The binder covers a mostly helical face of FliT, the Shewanella flagellar chaperone for FliD, where nonpolar side chains lie among glutamines, threonines and charged residues. The starting design is a 72-residue minibinder built from two helices.

Target: MHHSQINTQNVVSTLDSLNEQMNEIIRQVTTLSIDNENIDFLVLKLQEFVGQRQLLLEALVADEQFVDRDYLQLQFSLTQACTEKANVFLLDRQALLHAGSNSQRHINVYKSIDANR

Starting binder: MKRSKRIRKLLKKAEKKIKKAKKWFEEAFKKDKKGNPETIIEIYKILGKVYFKIDEEILKEALEELEEEKKK

Predicted complex (target, then binder):
Amino acid sequence: MHHSQINTQNVVSTLDSLNEQMNEIIRQVTTLSIDNENIDFLVLKLQEFVGQRQLLLEALVADEQFVDRDYLQLQFSLTQACTEKANVFLLDRQALLHAGSNSQRHINVYKSIDANR
Amino acid sequence: MKRSKRIRKLLKKAEKKIKKAKKWFEEAFKKDKKGNPETIIEIYKILGKVYFKIDEEILKEALEELEEEKKK
Repeated sequence: MHHSQINTQNVVSTLDSLNEQMNEIIRQVTTLSIDNENIDFLVLKLQEFVGQRQLLLEALVADEQFVDRDYLQLQFSLTQACTEKANVFLLDRQALLHAGSNSQRHINVYKSIDANR
Repeated sequence: MKRSKRIRKLLKKAEKKIKKAKKWFEEAFKKDKKGNPETIIEIYKILGKVYFKIDEEILKEALEELEEEKKK
């Protein structure tokens, strides 16, 4: 019958919702100040959504009846975007951490900005 | 027909890596619950280098398998 397609539609709908929620959390974490008290909660929710998304992606890939190449390509592109956002965030936060523990680096950044005038 | 042995192997590898990543996440979060930048960096390393990369690998393999089936 069509139980596999109904279950697959639920998986697709849930993945779409998880992608939206993940993107919103990533946006919030990226724009909030480092000392914002809500970051711990947002990061916990982000890990939870990423884990749920991973399980659903595994279910789609394991489903031999799911042959929608366009949807798999969409999810691949969305995942690559998430990877890039995580890498950019990592580089930003690593730079802030190094600037905090090395005040000479922080001073050099200011000097570089002045020179570009 | 049946998803390839390569995909089943990748899914088993993914399960092991995710289990380790969950443990790594929990240990990092227990050490510092104040939103410390070092903790946030570790969490994003786990998300980017483990979770999203695993997702990319299994999706890429499934796309390649569908393309190979089309050529048969």

All structures and outcomes here are computed, with nothing measured. Each mutant is compared with the template, meaning the best design so far, and every substitution is in the binder.

## Mutant 1

Arg3Leu with Tyr44Arg is strongly disfavored by the calculation, and no reliable complex emerges. Arg3 hydrogen-bonds to the target backbone, which leucine's side chain cannot do. Tyr44 lies against FliT's Val29, Leu46, Ala86 and Phe89, probably a poor home for a charge.

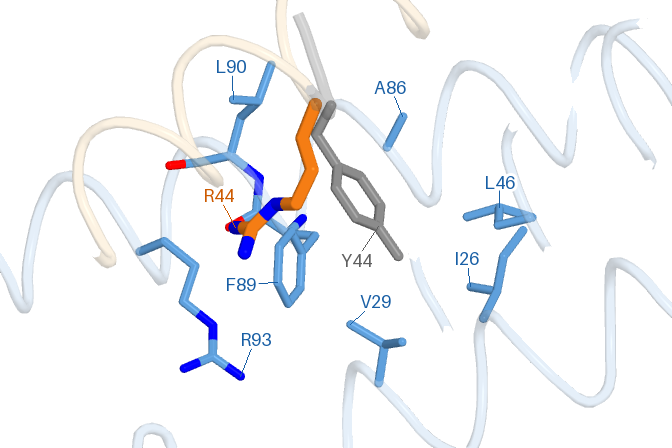
Tyr44Arg overlaid on the earlier pose near target Leu46 and Phe89, with the old side chain gray, the new orange and target residues blue. Here and below, any dashes link polar atoms that lie close in one sampled model; only those that persist from model to model count as bonds in the text.

## Mutant 2

Met1Lys, Phe29Ala and Leu59Phe give a much poorer predicted binder with no dependable pose. Met1 has no stable contact, but alanine removes the ring resting on target Leu44. Phenylalanine may also crowd Leu59's site among target Leu57, Gln75 and Phe76.

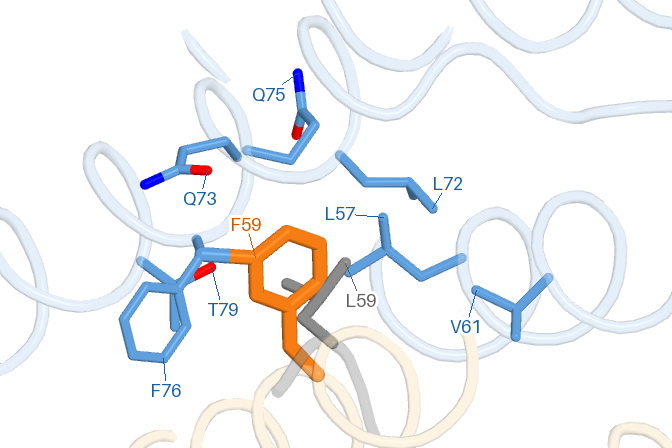
Leu59Phe beside target Leu57, Gln75 and Phe76.

## Mutant 3

With Leu11Glu and Asp55Glu, the model finds binding far less likely and cannot place the binder confidently. Leu11 rests on target Glu58, so glutamate there could be repelled. The other substitution lengthens the acid that pairs with target Arg53.

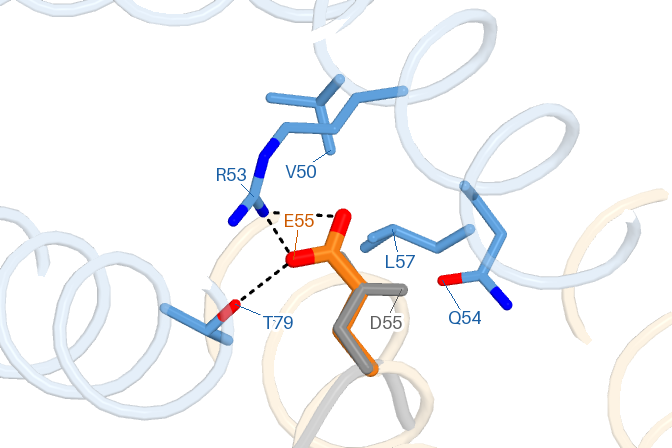
Asp55Glu near target Arg53, Leu57 and Thr79.

## Mutant 4

Glu56Ser plus Leu63Thr is predicted to be harmless. Ser56 keeps target Phe76 but loses Thr79, Gln80 and the hydrogen bond to Thr83, while Thr63 retains only target Arg69. New packing by binder Leu59 and Glu67 may compensate.

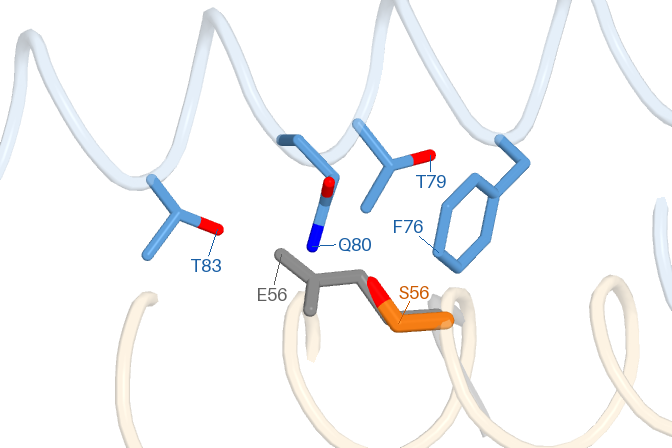
Glu56Ser facing target Phe76, Thr79, Gln80 and Thr83.

## Mutant 5

The calculation heavily disfavors Asp55Phe with Glu67Met, leaving the pose unresolved. Both original acids form salt bridges, with target Arg53 and Arg69 respectively. Nonpolar replacements plausibly leave those arginines without partners.

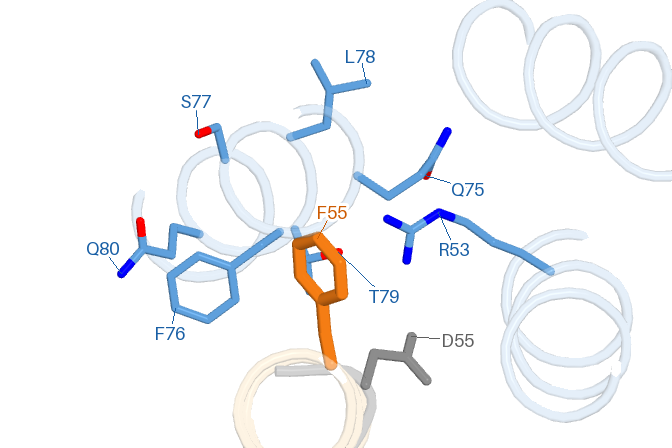
Asp55Phe overlaid on the earlier pose near target Arg53 and Thr79.

## Mutant 6

Gly35Lys and Lys45Glu leave predicted binding essentially unchanged. The loop's backbone hydrogen bond to target Asp40 fades to a glancing contact. Glu45 still lies on target Leu90 and adds Tyr110, suggesting that this packing tolerates either charge.

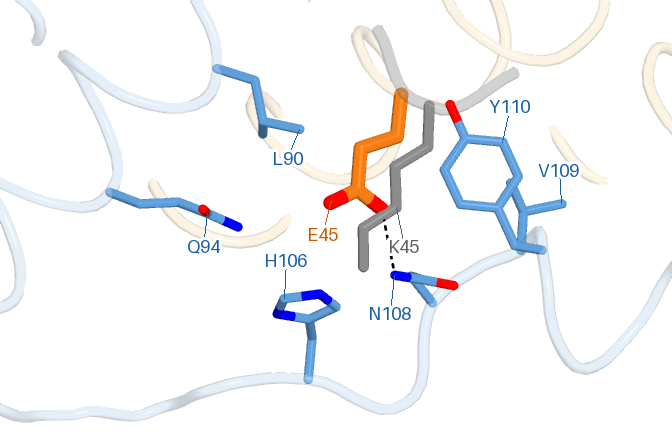
Lys45Glu near target Leu90 and Tyr110.

## Mutant 7

Asp55Glu with Leu63Ile is favored by the calculation and becomes the template. Glu55 keeps the salt bridge to target Arg53, and its extra methylene appears to bring Thr79 within hydrogen-bonding range. Ile63 holds target Arg69, Leu72 and Gln73 but leaves Phe76. Since Asp55Glu also appears in mutant 3, Leu11Glu is the likelier culprit there.

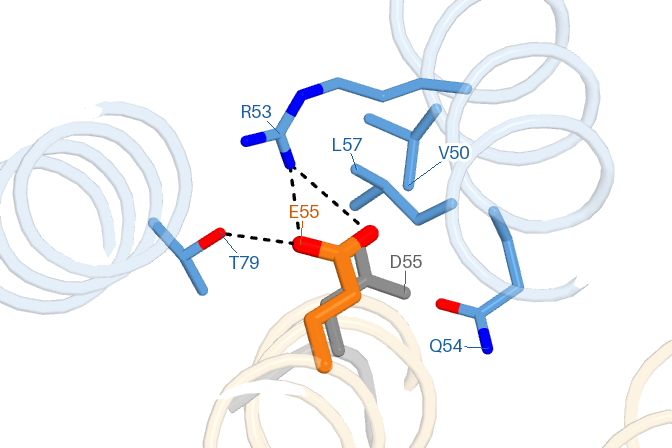
Asp55Glu among target Arg53, Leu57 and Thr79.

## Mutant 8

Ile43Val and Ile58Thr make a poorer predicted binder. The binder's new valine still meets FliT's Val43. Thr58 keeps target Val61 and trades packing on Glu58 for a hydrogen bond to Gln54, while binder Glu56 loses its bond to target Thr83. The smaller side chains may fill the interface less well.

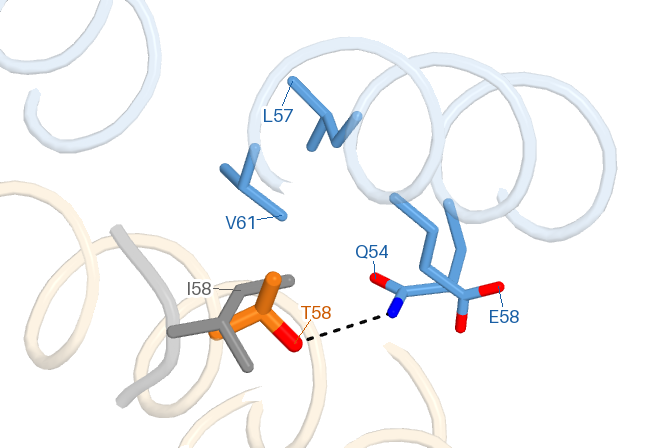
Ile58Thr near target Gln54, Glu58 and Val61.

## Mutant 9

Combining Ile43Val, Phe52Ala and Leu59Phe is predicted to be very harmful, with no trustworthy pose. Alanine probably leaves a cavity where Phe52 meets target Val50, Thr79 and Cys82. Leu59Phe falls under suspicion again, though it is not isolated.

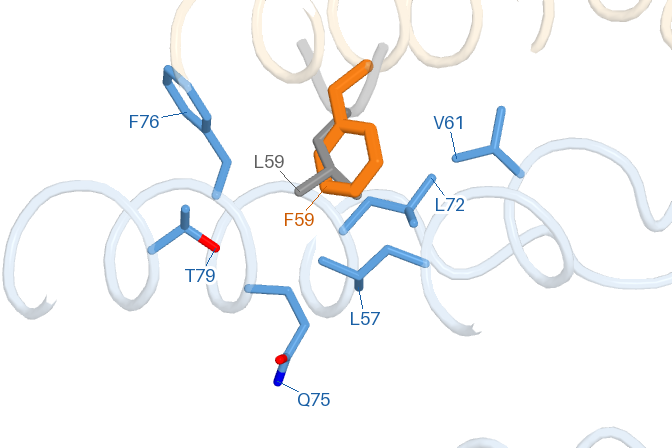
Leu59Phe among target Leu57, Leu72, Gln75 and Phe76.

## Mutant 10

Arg3Tyr, Tyr51Gln and Ala62Asp make binding much less likely by the model, which settles on no pose. They remove the arginine bonding to the target backbone and the ring covering target Val50 and Gly51, and put a charge against target Val61. Any of these could be responsible.

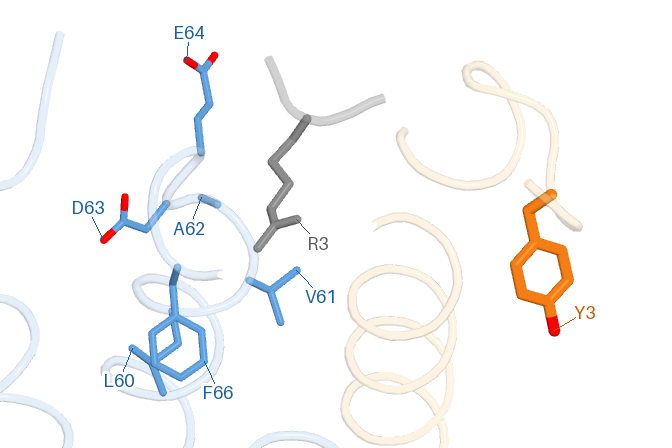
Arg3Tyr overlaid on the earlier pose near target Val61, Asp63 and Phe66.

## Mutant 11

Phe25Val with Glu56Leu is disfavored by the calculation. Val25 still reaches target Gln47. Leu56 keeps target Phe76, Thr79 and Gln80 but cannot hydrogen-bond to Thr83. Ser56 lost that bond harmlessly in mutant 4, so it is an incomplete explanation.

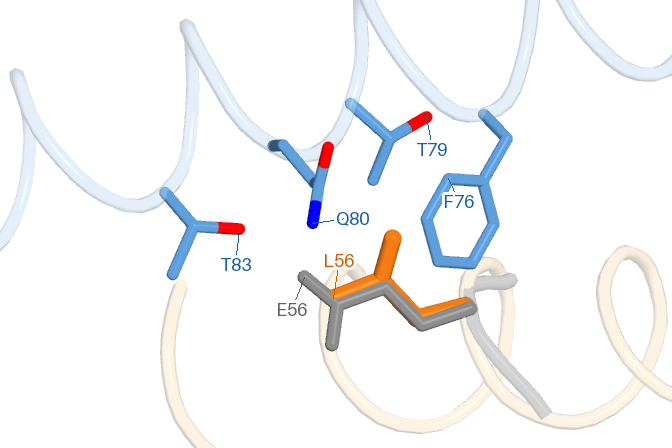
Glu56Leu facing target Phe76, Thr79, Gln80 and Thr83.

## Mutant 12

Ile54Ser, Glu55Gln and Glu56Met yield a better predicted binder, the new template. Ser54 hydrogen-bonds to target Gln54, which isoleucine only grazed. Gln55 gives up the salt bridge, but its amide, both donor and acceptor, bonds to target Arg53, Gln54 and the Val50 backbone. Flexible Met56 spreads over target Phe76, Thr79, Gln80 and Thr83. The credit cannot be divided among the substitutions.

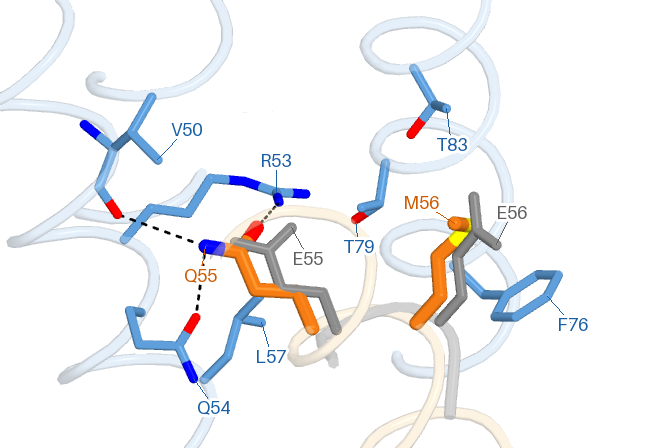
Glu55Gln and Glu56Met near target Arg53, Gln54, Phe76 and Thr83.

## Mutant 13

Lys2Ser plus Phe25Val is neutral in the calculation. Position 2 only brushes target Glu64 either way, and Val25 has no stable contact where phenylalanine met target Gln47. Phe25 thus seems dispensable, which points tentatively to Glu56Leu in mutant 11.

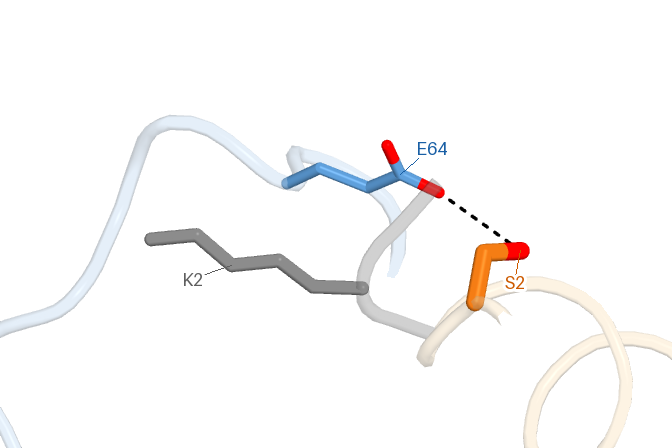
Lys2Ser near target Glu64, with the old binder overlaid on the new pose.

## Mutant 14

Tyr44Phe, Lys45Val and Leu47Lys are together predicted to be harmful. The binder shifts: Phe44 lies on target Val43, Leu44 and Gln47, while Val45 takes over target Ala86 and Phe89 from the old tyrosine. Lys47 abandons leucine's packing on target Leu46 and Val50, perhaps because that patch disfavors a charge.

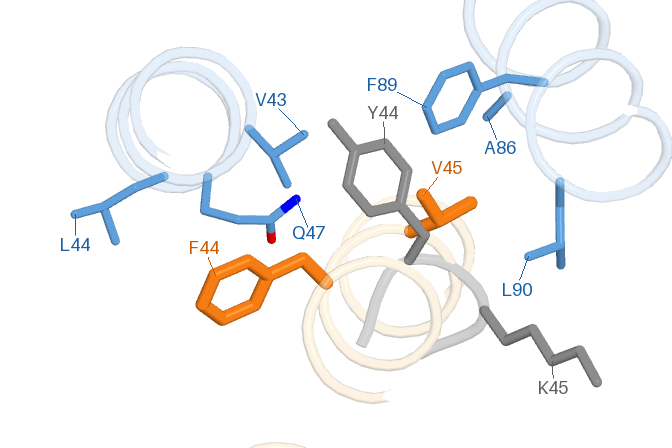
Tyr44Phe and Lys45Val near target Leu44, Gln47, Phe89 and Leu90, with the old binder overlaid on the new pose.

## Mutant 15

Pro37Leu with Leu59Tyr is a far poorer predicted binder. Leu37 adds target Arg93 and Leu96, and Tyr59 keeps leucine's neighbors while hydrogen-bonding to target Gln75, so these contacts do not explain the drop. Still, every mutant with a ring at 59 fares badly, hinting at limited room.

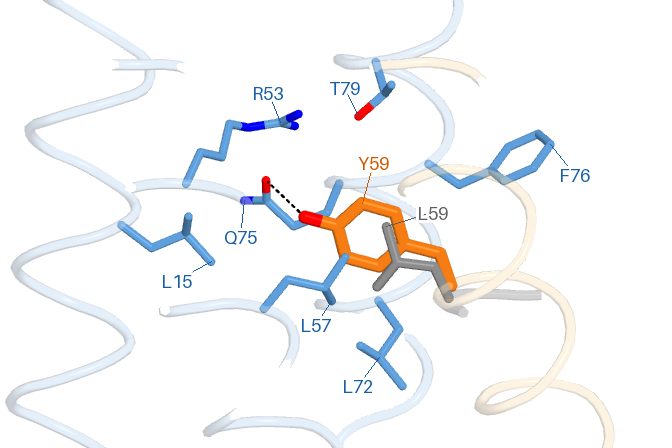
Leu59Tyr among target Leu57, Leu72, Gln75 and Phe76.

## Mutant 16

By the model, Gly48Ile with Lys49Leu is more likely to bind, and it becomes the template. Neither position had a stable contact. Ile48 now packs against target Leu46, Gln47 and Leu90, and Leu49 against target Asn87. Filling this gap, and removing a flexible glycine from the helix, plausibly outweighs the contacts lost by binder Phe25 and Phe29.

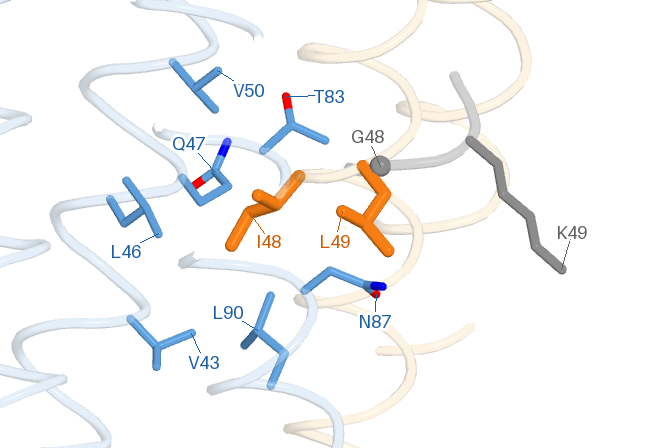
Gly48Ile and Lys49Leu near target Leu46, Gln47, Asn87 and Leu90, with the old binder overlaid on the new pose.

## Mutant 17

Leu47Val and Ile48Met are strongly disfavored by the calculation. Val47 still touches target Gln47, but Met48 keeps only target Leu90, and binder Glu38 loses target His98. Isoleucine's branched shape may fit this gap better, although valine's lower helix propensity could also contribute.

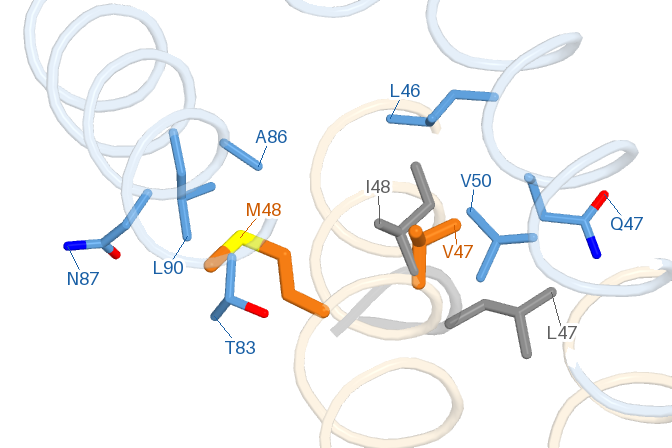
Ile48Met and Leu47Val near target Leu46, Gln47 and Leu90.

## Mutant 18

Glu38Met plus Ile63Val gives a poorer predicted binder. Met38 lies on target Leu97 and His98, without glutamate's hydrogen bonds to His98 and Ser101. Val63 keeps isoleucine's partners, so the lost polar contacts are the likelier cause.

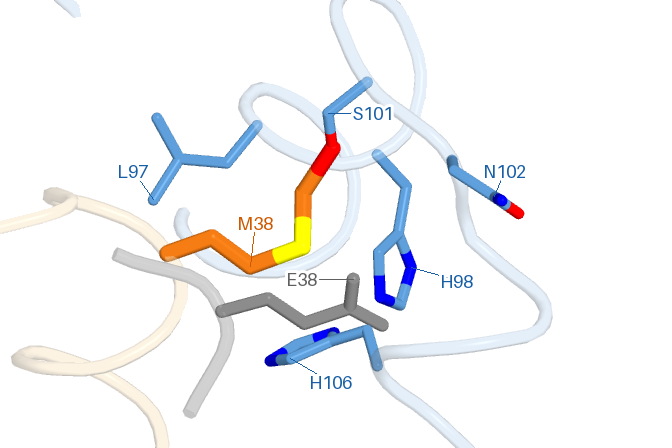
Glu38Met near target Leu97, His98 and Ser101.

## Mutant 19

Arg8Glu with Lys45Met makes binding less likely, by the model. Arg8's faint contact with target Glu64 disappears. Met45 trades lysine's hydrogen bond to target Gln94 for packing on Val43, Ala86 and Phe89. The pose shifts and binder Glu38 loses its bond to target His98, suggesting that the nonpolar side chain pulls the helix out of position.

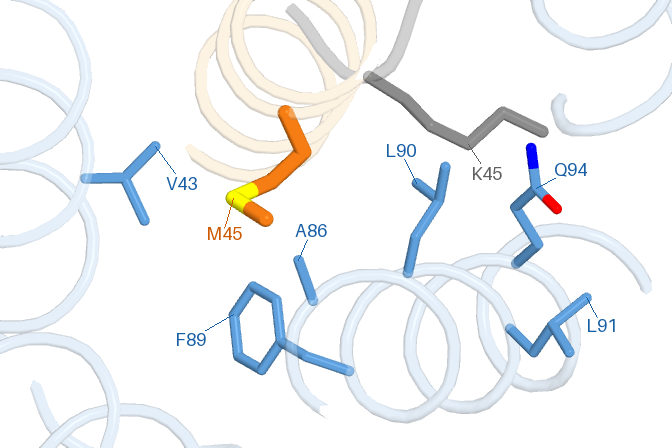
Lys45Met near target Phe89, Leu90 and Gln94.

## What FliT wants from a binder

The best design is mutant 16, a far better predicted binder than the start, with a confidently modelled interface. It carries Gly48Ile, Lys49Leu, Ile54Ser, Asp55Gln, Glu56Met and Leu63Ile.

Final binder: MKRSKRIRKLLKKAEKKIKKAKKWFEEAFKKDKKGNPETIIEIYKILILVYFKSQMEILKEAIEELEEEKKK

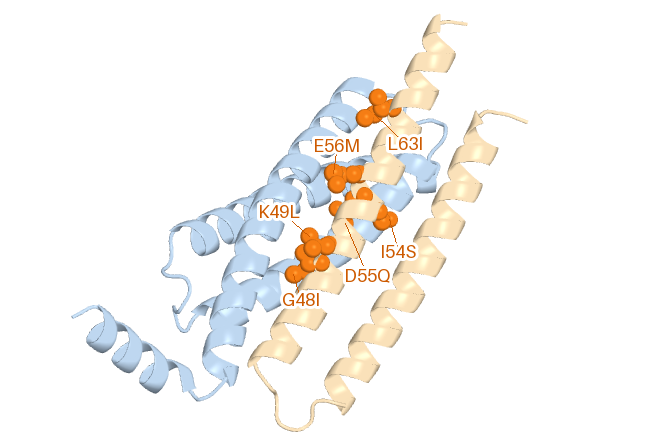
The final complex, with the target pale blue, the binder pale orange and side chains that differ from the start as orange spheres.

The binder's second helix carries most of the interface. The predictions favor nonpolar bulk along it: Ile48 against target Leu46 and Leu90, Leu49 on target Asn87, Phe52 over target Val50 and Cys82, and Met56, Leu59 and Ile63 along the target's stretch from Arg69 to Thr83.

They also favor hydrogen-bonding side chains where FliT is polar: Ser54 and Gln55 by target Arg53 and Gln54, Glu38 by target His98 and Ser101, and Lys45 by target Gln94.

Substitutions were always combined, so the warnings are inferences. The predictions argue against rings at binder position 59, charges at 11, 44, 47 and 62, shrinking Phe52, and nonpolar replacements at 38, 45 and 55.